# Editing a nanobody against nitrogen regulatory protein P-II

The target is nitrogen regulatory protein P-II from Nitrospirota.

Target sequence: MKMLTIICRDKFESAVVQMLNDVGVKGYTVMSGLGGKGQTGTVSKYSWTETNVSFMVALEDQQVGAAVKGMKQLYMNLLDANQGEEVALKVFLQPCEVIL

Starting nanobody, numbered sequentially like the target: QVQLQESGGGTVQPGGSLKLSCSAAPERTRYIGAMGWFRQAPGQEREFVAGIRWTRGIPYYADSVKGRFTISRDNAMNAVYLQMNSVKAEDTAVYYCAAIIIADGLDRPERYDYWGQGTQVTVSS

Here is the predicted structure of the unmutated complex.
């Protein structure tokens, strides 16, 4: 079993959720409004306050390939949509055991 | 390509109500981050009306429509709606549905990646 940890800016959250649903992961935990060092852009009355969002996704070994492929494809598509500017999206894969 | 199709435009009396709909057919690898409504009266620039974050459903409104218009989405249908209540003559415009991949700057028309063809709303006695 693997833990997939995804950390991104909140503006990428919808894309990550949609990708996880398309892969058919059993579940995930999302933490939002997270602190971290980010850049505050020019604020309009409709602009977001930039925060980090974190996902924790427990994957069975047979799901890992699809999840990793999905994340890589998503990253490339976000780069394209962001006009080649860096996408603040980090993905970690760690061995884990479910105890309960 | 994401394809957007608006419907529900027409003529309505001042103080009346109208509901606009927009359906999206997003590609699997080009997910929608948010959708919005803009409007344009003749000789005017496109004006932000309302926007909604796709996953969390967080709505945003221009001051001119706050309290009168409600934006919502249908999770199953990839659709967004604009409920227009207490309409005024100044609401007369072509209404455009738009979609943005990266949910940032929802009030900025230049940020939107896809646009519908527009639907006419006319408020008249």
């Amino acid at each position: 079993m693997k833990m997939l940890t995804i950390i991104c800016r909140d503006k990428f959250e919808s894309a990550v959720v949609q990708m996880l649903n398309d892969v058919g992961v059993k579940g995930y935990t999302v933490m939002s409004g997270l602190g971290g060092k980010g850049q505050t852009g020019t604020v309009s009355k409709y602009s977001w306050t930039e925060t980090n969002v974190s996902f924790m996704v427990a994957l069975e070994d047979q799901q890992v390939g699809a999840a990793v492929k999905g994340m890589k494809q998503l990253y490339m598509n976000l780069l394209d949509a962001n006009q080649g500017e860096e996408v603040a999206l980090k993905v970690f894969l760690q061995p884990c055991e479910v105890i309960l | 390509q994401v394809q957007l199709q608006e419907s529900g435009g027409g003529t309505v009396q001042p103080g009346g109500s109208l509901k606009l709909s927009c359906s999206a057919a997003p590609e699997r690898t080009r997910y929608i981050g948010a959708m919005g409504w803009f409007r344009q009266a003749p000789g005017q620039e496109r004006e932000f009306v309302a926007g909604i974050r796709w996953t969390r459903g967080i709505p945003y409104y221009a001051d001119s429509v706050k309290g009168r218009f409600t934006i919502s989405r249908d999770n199953a249908m990839n659709a967004v709606y604009l409920q227009m209540n207490s309409v005024k003559a100044e609401d007369t415009a072509v209404y455009y549905c738009a979609a943005i991949i990266i949910a940032d700057g929802l009030d900025r028309p230049e940020r939107y990646d896809y646009w519908g063809q527009g639907t006419q709303v006319t408020v008249s006695s």

Every structure and binding outcome here comes from prediction, and none is measured.

## Candidate 1

Problem: What do T29Q (CDR1), T55L (CDR2) and I101L (CDR3) do to the starting binder?

Solution: Predicted affinity is higher, and this becomes the baseline. Leu55 gives up threonine's hydrogen bonds to target Ser14 but lies against Glu13, Ser14 and Val17, a helix surface that may suit a larger nonpolar group. Leu101 moves from target Ala81 to Asn77 and Leu78, while Gln29 loses a backbone hydrogen bond to Asn77. Binder Ala103 gains one to target Lys11. No single edit can take the credit.

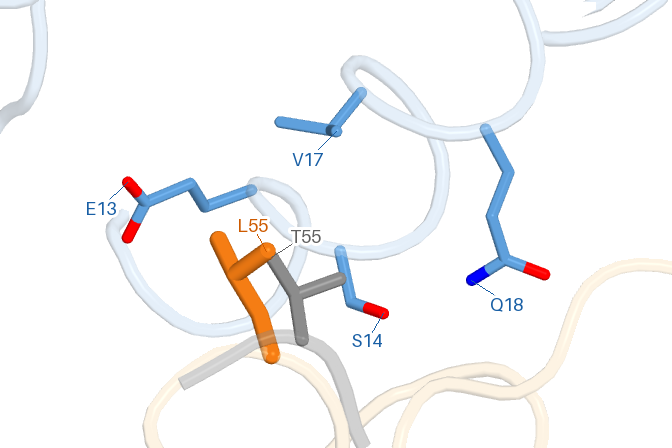
T55L is shown beside target Glu13, Ser14, Val17 and Gln18, with the old side chain gray, the new one orange and target residues blue. Only one of the repeated predictions is pictured each time, with dashes for its possible hydrogen bonds; the discussion ignores those that don't recur across predictions.

## Candidate 2

Problem: How does R30I in CDR1 fare?

Solution: It is predicted to strengthen binding and is carried forward. Arg30 has no lasting contact in the baseline, and Ile30 only grazes target Gln18. Binder Phe48 and Tyr60 also lose packing against the target, so the contacts do not explain the gain.

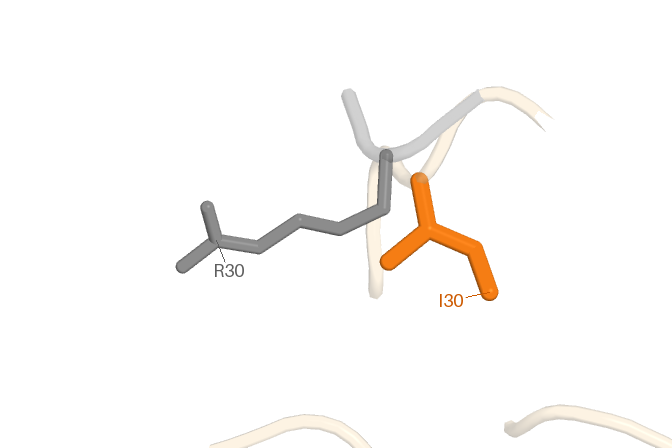
R30I is shown with no target residue close enough to draw.

## Candidate 3

Problem: What follows from I32L and G33I in CDR1, with L55I?

Solution: Predicted affinity is far lower, and the complex cannot be modelled reliably. In the baseline, Ile32's backbone hydrogen-bonds to target Ser14 and Gln18, and Gly33 sits by Ser14. A bulky residue replacing glycine may crowd that helix.

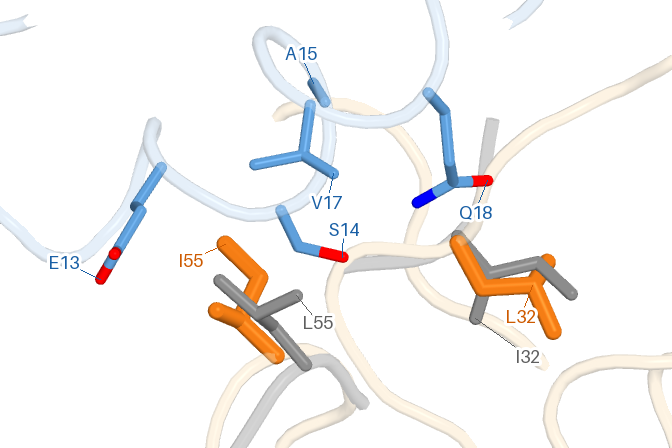
L55I and I32L are overlaid on the baseline pose near target Glu13, Ser14 and Gln18.

## Candidate 4

Problem: How does Y31I in CDR1 fare with A103F and R108L in CDR3?

Solution: The set is predicted to weaken binding greatly, leaving the placement uncertain. Isoleucine cannot reproduce Tyr31's hydrogen bond to target Asp22, and phenylalanine may be too large where Ala103 meets target Lys11. Arg108 has no stable contact to lose.

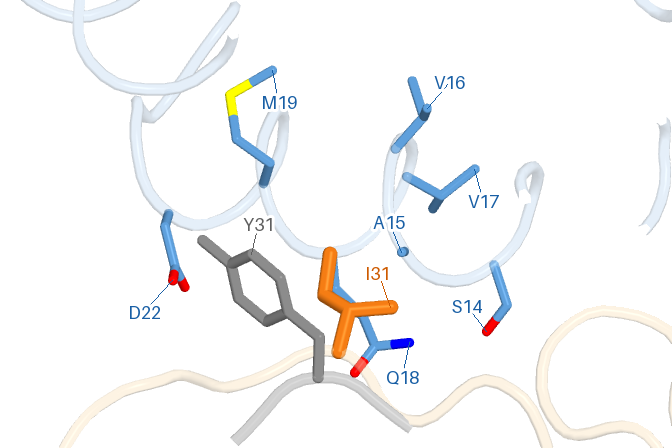
Y31I is overlaid on the baseline pose near target Ala15, Gln18, Met19 and Asp22.

## Candidate 5

Problem: What does G33S do alone?

Solution: Predicted affinity is lower, so the baseline stands. Ser33 brushes target Lys11, Ser14 and Ala15, and the binder shifts. Ile32 loses its backbone bond to target Ser14, and Leu101 leaves Asn77 and Leu78, suggesting that space here is tight.

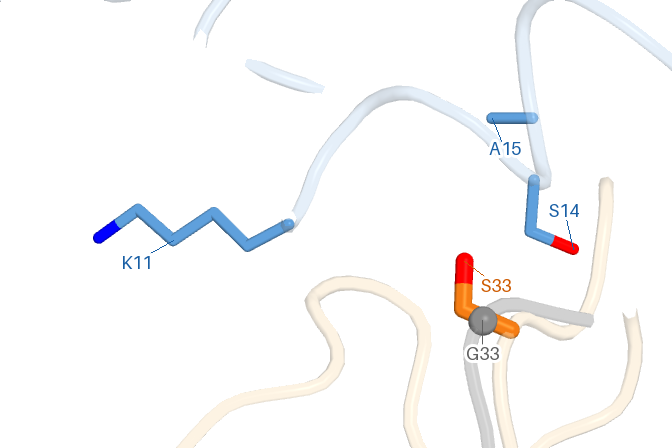
G33S is shown beside target Lys11, Ser14 and Ala15.

## Candidate 6

Problem: What happens when G33S comes with I100A and D113N in CDR3?

Solution: Together they are predicted to strengthen binding, and all enter the baseline. Ser33 lightly meets target Ser14 and Ala15, and position 100 still has no lasting contact. Asn113 hydrogen-bonds to the backbone of target Ala81, plausibly because its amide can donate a bond where aspartate cannot. Binder Gln29 gains a backbone bond to target Asn77. Since G33S alone lowers predicted affinity, the gain needs one or both accompanying edits.

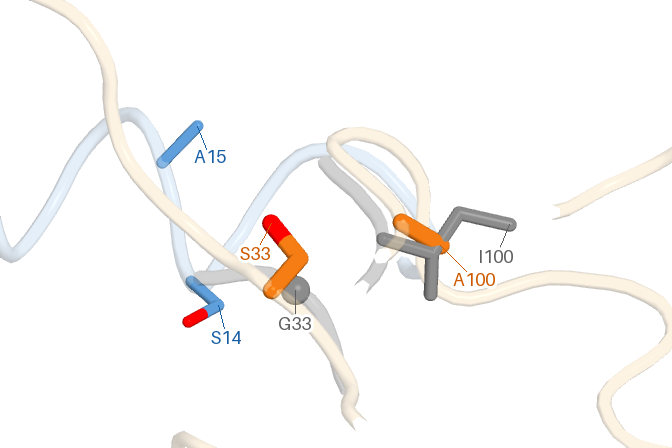
G33S and I100A are shown with target Ser14 and Ala15.

## Candidate 7

Problem: What comes of Y31T, S33A and L55S?

Solution: Predicted affinity falls sharply, with no dependable pose. Tyr31 covers target Ala15, Gln18 and Met19, and Leu55 reaches Val17. Shortening both probably leaves much of this helix uncovered.

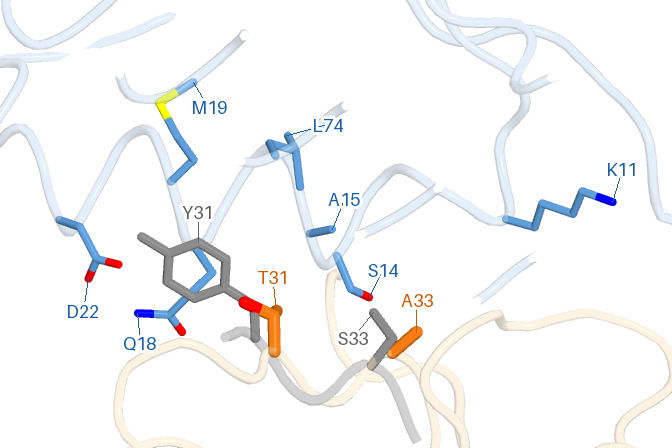
Y31T and S33A are shown near target Ser14, Ala15, Gln18 and Asp22.

## Candidate 8

Problem: How do L101E, I102R and D104E in CDR3 fare?

Solution: They are predicted to weaken binding severely, and the docking is uncertain. In the baseline, Leu101 rests on target Ala81, and Ile102 fits among Lys11, Phe12, Ala81 and Asn82. Burying charges there is probably costly. Glu104 keeps the charge with which Asp104 pairs with target Lys11, but has a longer reach.

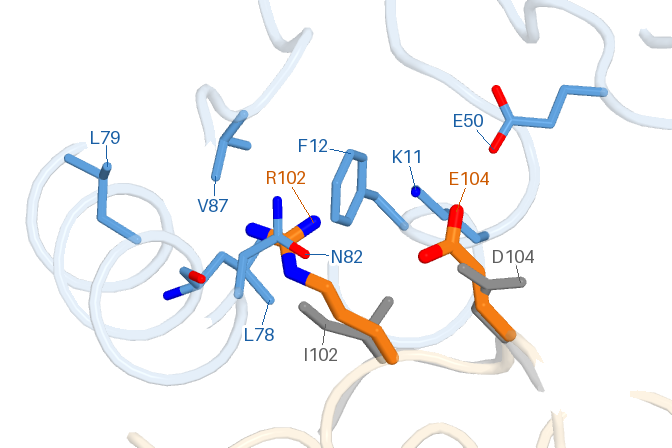
I102R and D104E are overlaid on the baseline pose near target Lys11, Phe12, Glu50 and Asn82.

## Candidate 9

Problem: What is the effect of Q29L, R56T (CDR2) and N113L?

Solution: Predicted affinity is much lower, and no trustworthy complex emerges. Threonine cannot keep Arg56's salt bridge to target Glu13, nor can leucine's side chain replace Asn113's bond to Ala81. Gln29's fit against target Gln73 may also suffer.

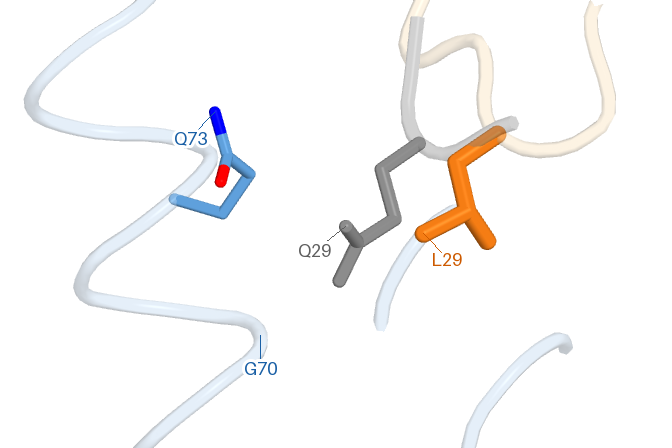
Q29L is shown beside target Gly70 and Gln73.

## Candidate 10

Problem: What does Y31W do alongside A103P and R111S in CDR3?

Solution: The combination is predicted to weaken binding greatly. Trp31 still hydrogen-bonds to target Asp22 and reaches further, to Gly70, Gln73 and Leu74. However, Pro103, which has no backbone NH, loses the bond to target Lys11. Ser111 drops a faint contact with target Asn82, and binder Asn113 loses its bond to Ala81. These losses may outweigh the wider ring.

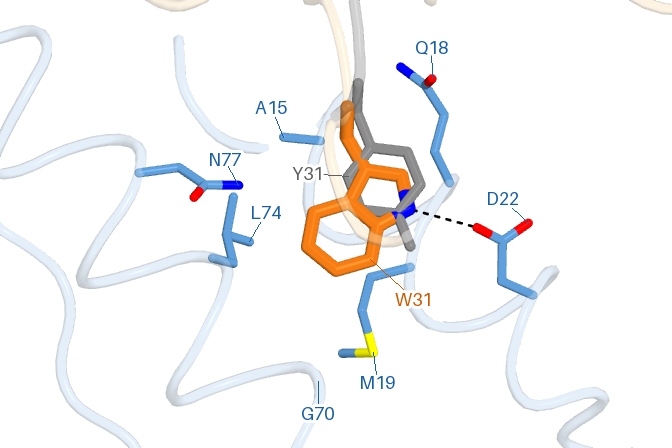
Y31W is shown among target Gln18, Met19, Asp22, Gly70 and Leu74.

## Candidate 11

Problem: What results from Y31D, S33T and L55P?

Solution: Predicted affinity is far lower, with the pose unresolved. Asp31 would replace a ring with a negative charge near target Asp22, Thr33 adds bulk by Ser14, and Pro55 may distort CDR2.

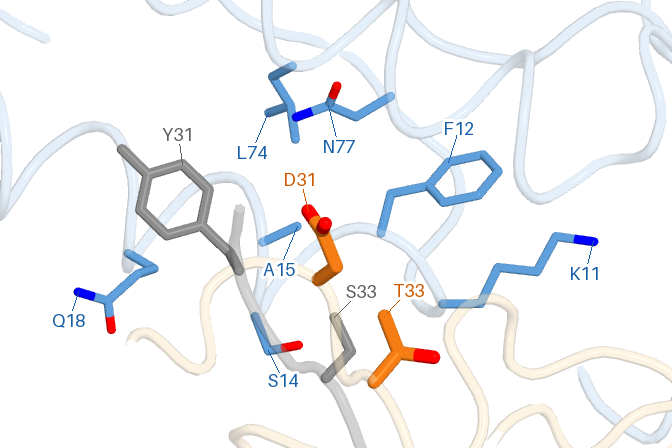
Y31D and S33T are shown near target Ser14, Ala15 and Gln18.

## Candidate 12

Problem: What does Y31S do alone?

Solution: This one edit is predicted to weaken binding drastically, and the binder has no reliable placement. Serine keeps a hydroxyl but is probably too short to reach target Asp22 or cover Ala15, Gln18 and Met19. That points to Tyr31 as an anchor.

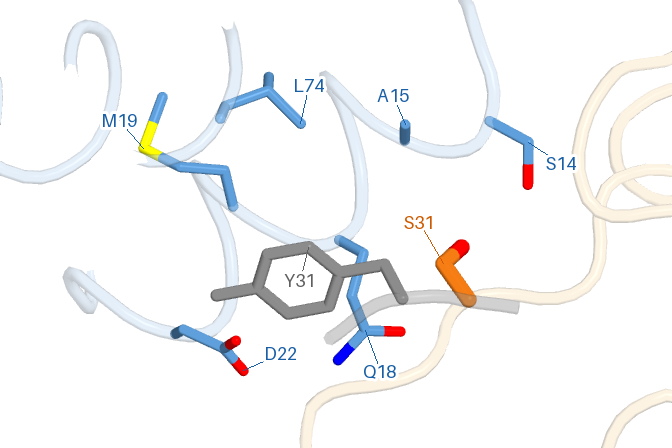
Y31S is shown near target Ala15, Gln18, Met19 and Asp22.

## Candidate 13

Problem: How do L55K, D104R and N113S fare together?

Solution: Predicted affinity drops steeply, without a credible pose. Arg104 would turn the salt bridge to target Lys11 into repulsion. Lys55 brings charge near target Val17, and Ser113 may fall short of Ala81.

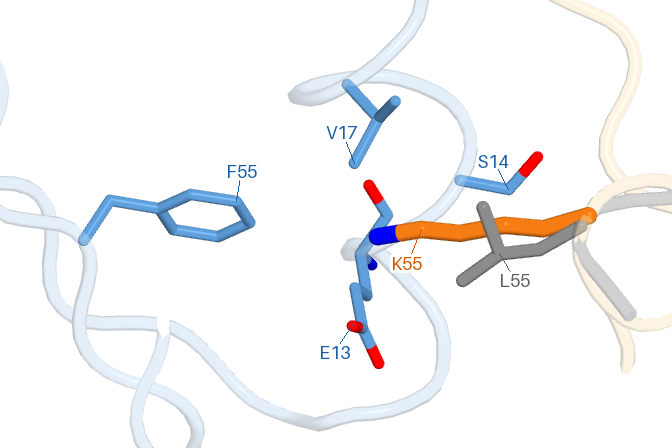
L55K is overlaid on the baseline pose near target Glu13, Ser14 and Val17.

## Candidate 14

Problem: What follows from Y31Q, R56S and E110Y (CDR3)?

Solution: They are predicted to weaken binding heavily, and the arrangement is uncertain. Gln31 lacks tyrosine's flat ring, and Ser56 cannot form the salt bridge to target Glu13. Glu110 bonds to target Gln83 through the backbone, so that edit's effect is harder to judge.

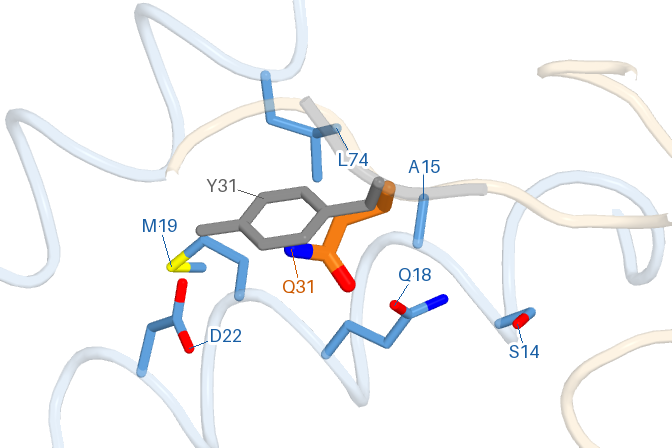
Y31Q is overlaid on the baseline pose near target Gln18, Met19 and Asp22.

## Candidate 15

Problem: What does L106D in CDR3 do?

Solution: Predicted affinity is about the same, and the baseline stays. Neither side chain has a lasting target contact, which may explain why the charge is tolerated. A new hydrogen bond from binder Arg111 to target Asn82 brings no clear benefit.

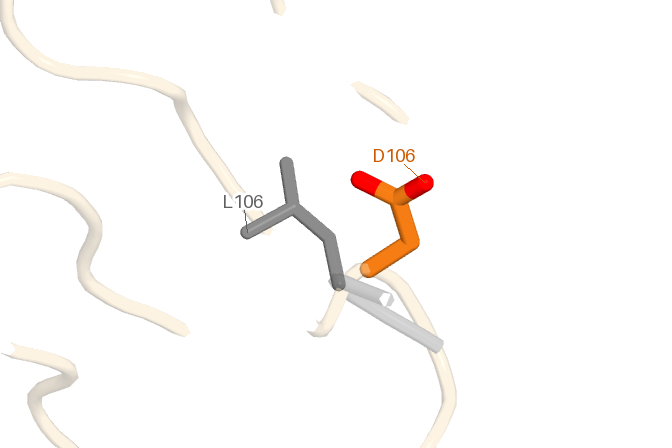
L106D is shown with no target residue near enough to draw.

## Candidate 16

Problem: How does S33N fare?

Solution: Predicted affinity is far lower. Where serine makes only light contact, Asn33 presses against target Ser14 and Ala15 and hydrogen-bonds to their backbone, but binder Asn113 loses its bond to Ala81. The larger residue may strain the fit elsewhere.

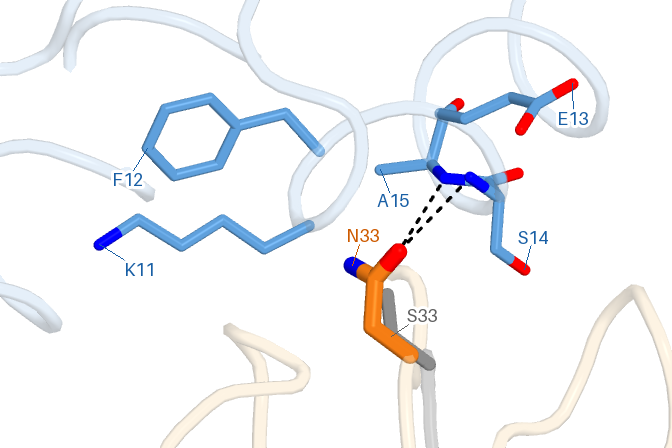
S33N is shown beside target Lys11, Ser14 and Ala15.

## Candidate 17

Problem: What comes of I30H, L55Y and I102V?

Solution: The trio is predicted to weaken binding greatly. His30 skims target Asn77 as isoleucine does, and Tyr55 keeps leucine's partners. The shorter Val102 loses target Ala81, which may loosen CDR3, though the contacts hardly explain so large a drop.

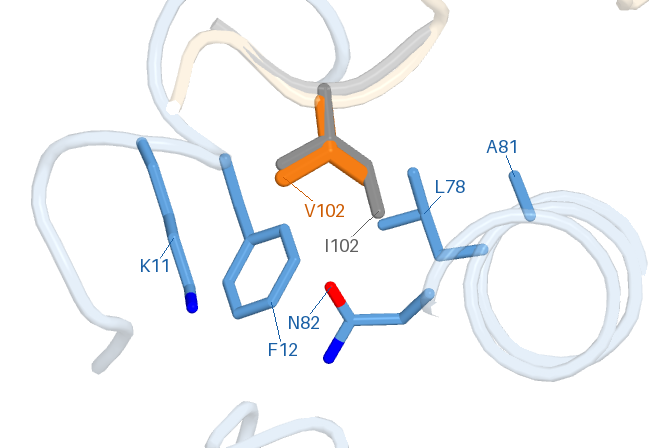
I102V is shown among target Lys11, Phe12, Ala81 and Asn82.

## Candidate 18

Problem: What does G105S in CDR3 do?

Solution: Predicted affinity is essentially unchanged, and the edit is not kept. Gly105 has no stable contact and Ser105 just grazes target Ser47, suggesting a peripheral position.

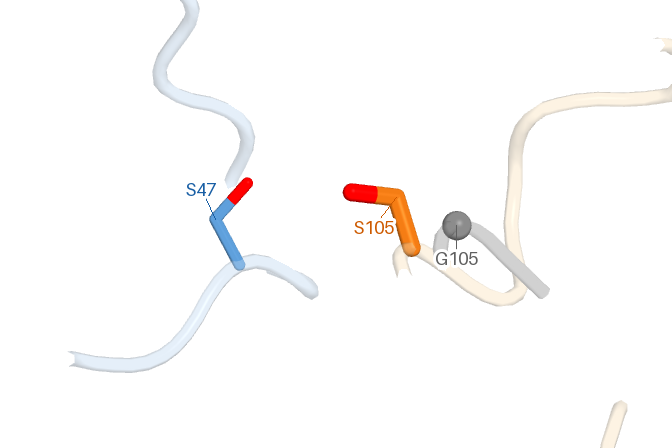
G105S is shown beside target Ser47.

## Candidate 19

Problem: How do Q29H, Y31F and I32H in CDR1 fare?

Solution: Predicted affinity is much lower, with no reliable model of the complex. Phe31 keeps the ring but lacks the hydroxyl for target Asp22. The histidines may disturb the loop's backbone bonds to target Asn77 and Gln18, so the hydroxyl's own contribution remains unknown.

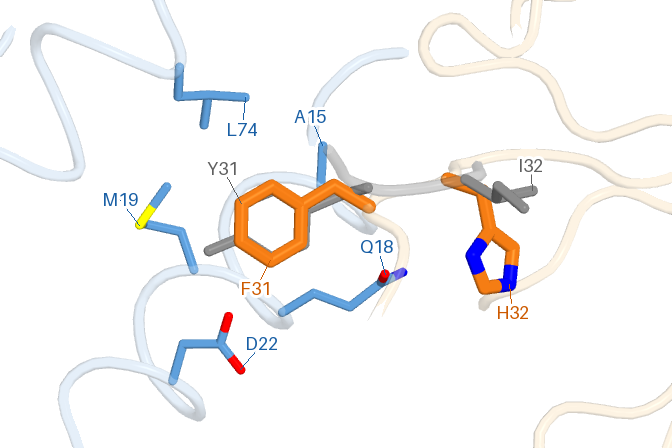
Y31F and I32H are shown near target Ala15, Gln18, Met19 and Asp22.

## The best design and what the target wants

Candidate 6 is the best overall, carrying T29Q, R30I, G33S, T55L, I100A, I101L and D113N. Its predicted affinity is far higher than the starting binder's, and its interface is modelled with confidence.

Final sequence: QVQLQESGGGTVQPGGSLKLSCSAAPERQIYISAMGWFRQAPGQEREFVAGIRWLRGIPYYADSVKGRFTISRDNAMNAVYLQMNSVKAEDTAVYYCAAALIADGLDRPERYNYWGQGTQVTVSS

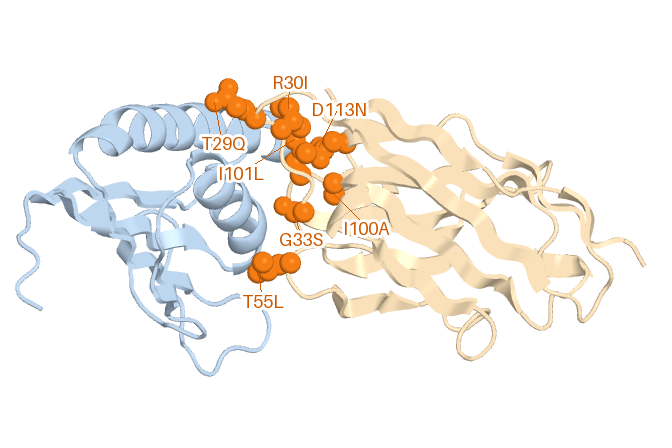
The final complex is shown with the target pale blue, the binder pale orange and the changed side chains as orange spheres.

The predictions favor a binder that covers two helical stretches of the target. Along the first, they favor Tyr31 lying over target Ala15, Gln18 and Met19 and bonding to Asp22, nonpolar Leu55 by Val17, and positive Arg56 opposite Glu13. Acidic Asp104 and the backbone of Ala103 hold target Lys11.

Along the second, they favor nonpolar Leu101 and Ile102 around target Ala81, with Ile102 also reaching Phe12. Asn113 supplies a hydrogen bond to Ala81's backbone, and Gln29 lies against target Gln73. Isoleucine is preferred to arginine at binder position 30, for unclear reasons, while positions 105 and 106 tolerate the edits tried.

The clearest things to avoid, by these predictions, are shrinking Tyr31 and crowding position 33. Charges at 101 and 102, proline at 103 and breaking the salt bridges at 56 and 104 also look unfavorable, though that evidence comes only from combined edits.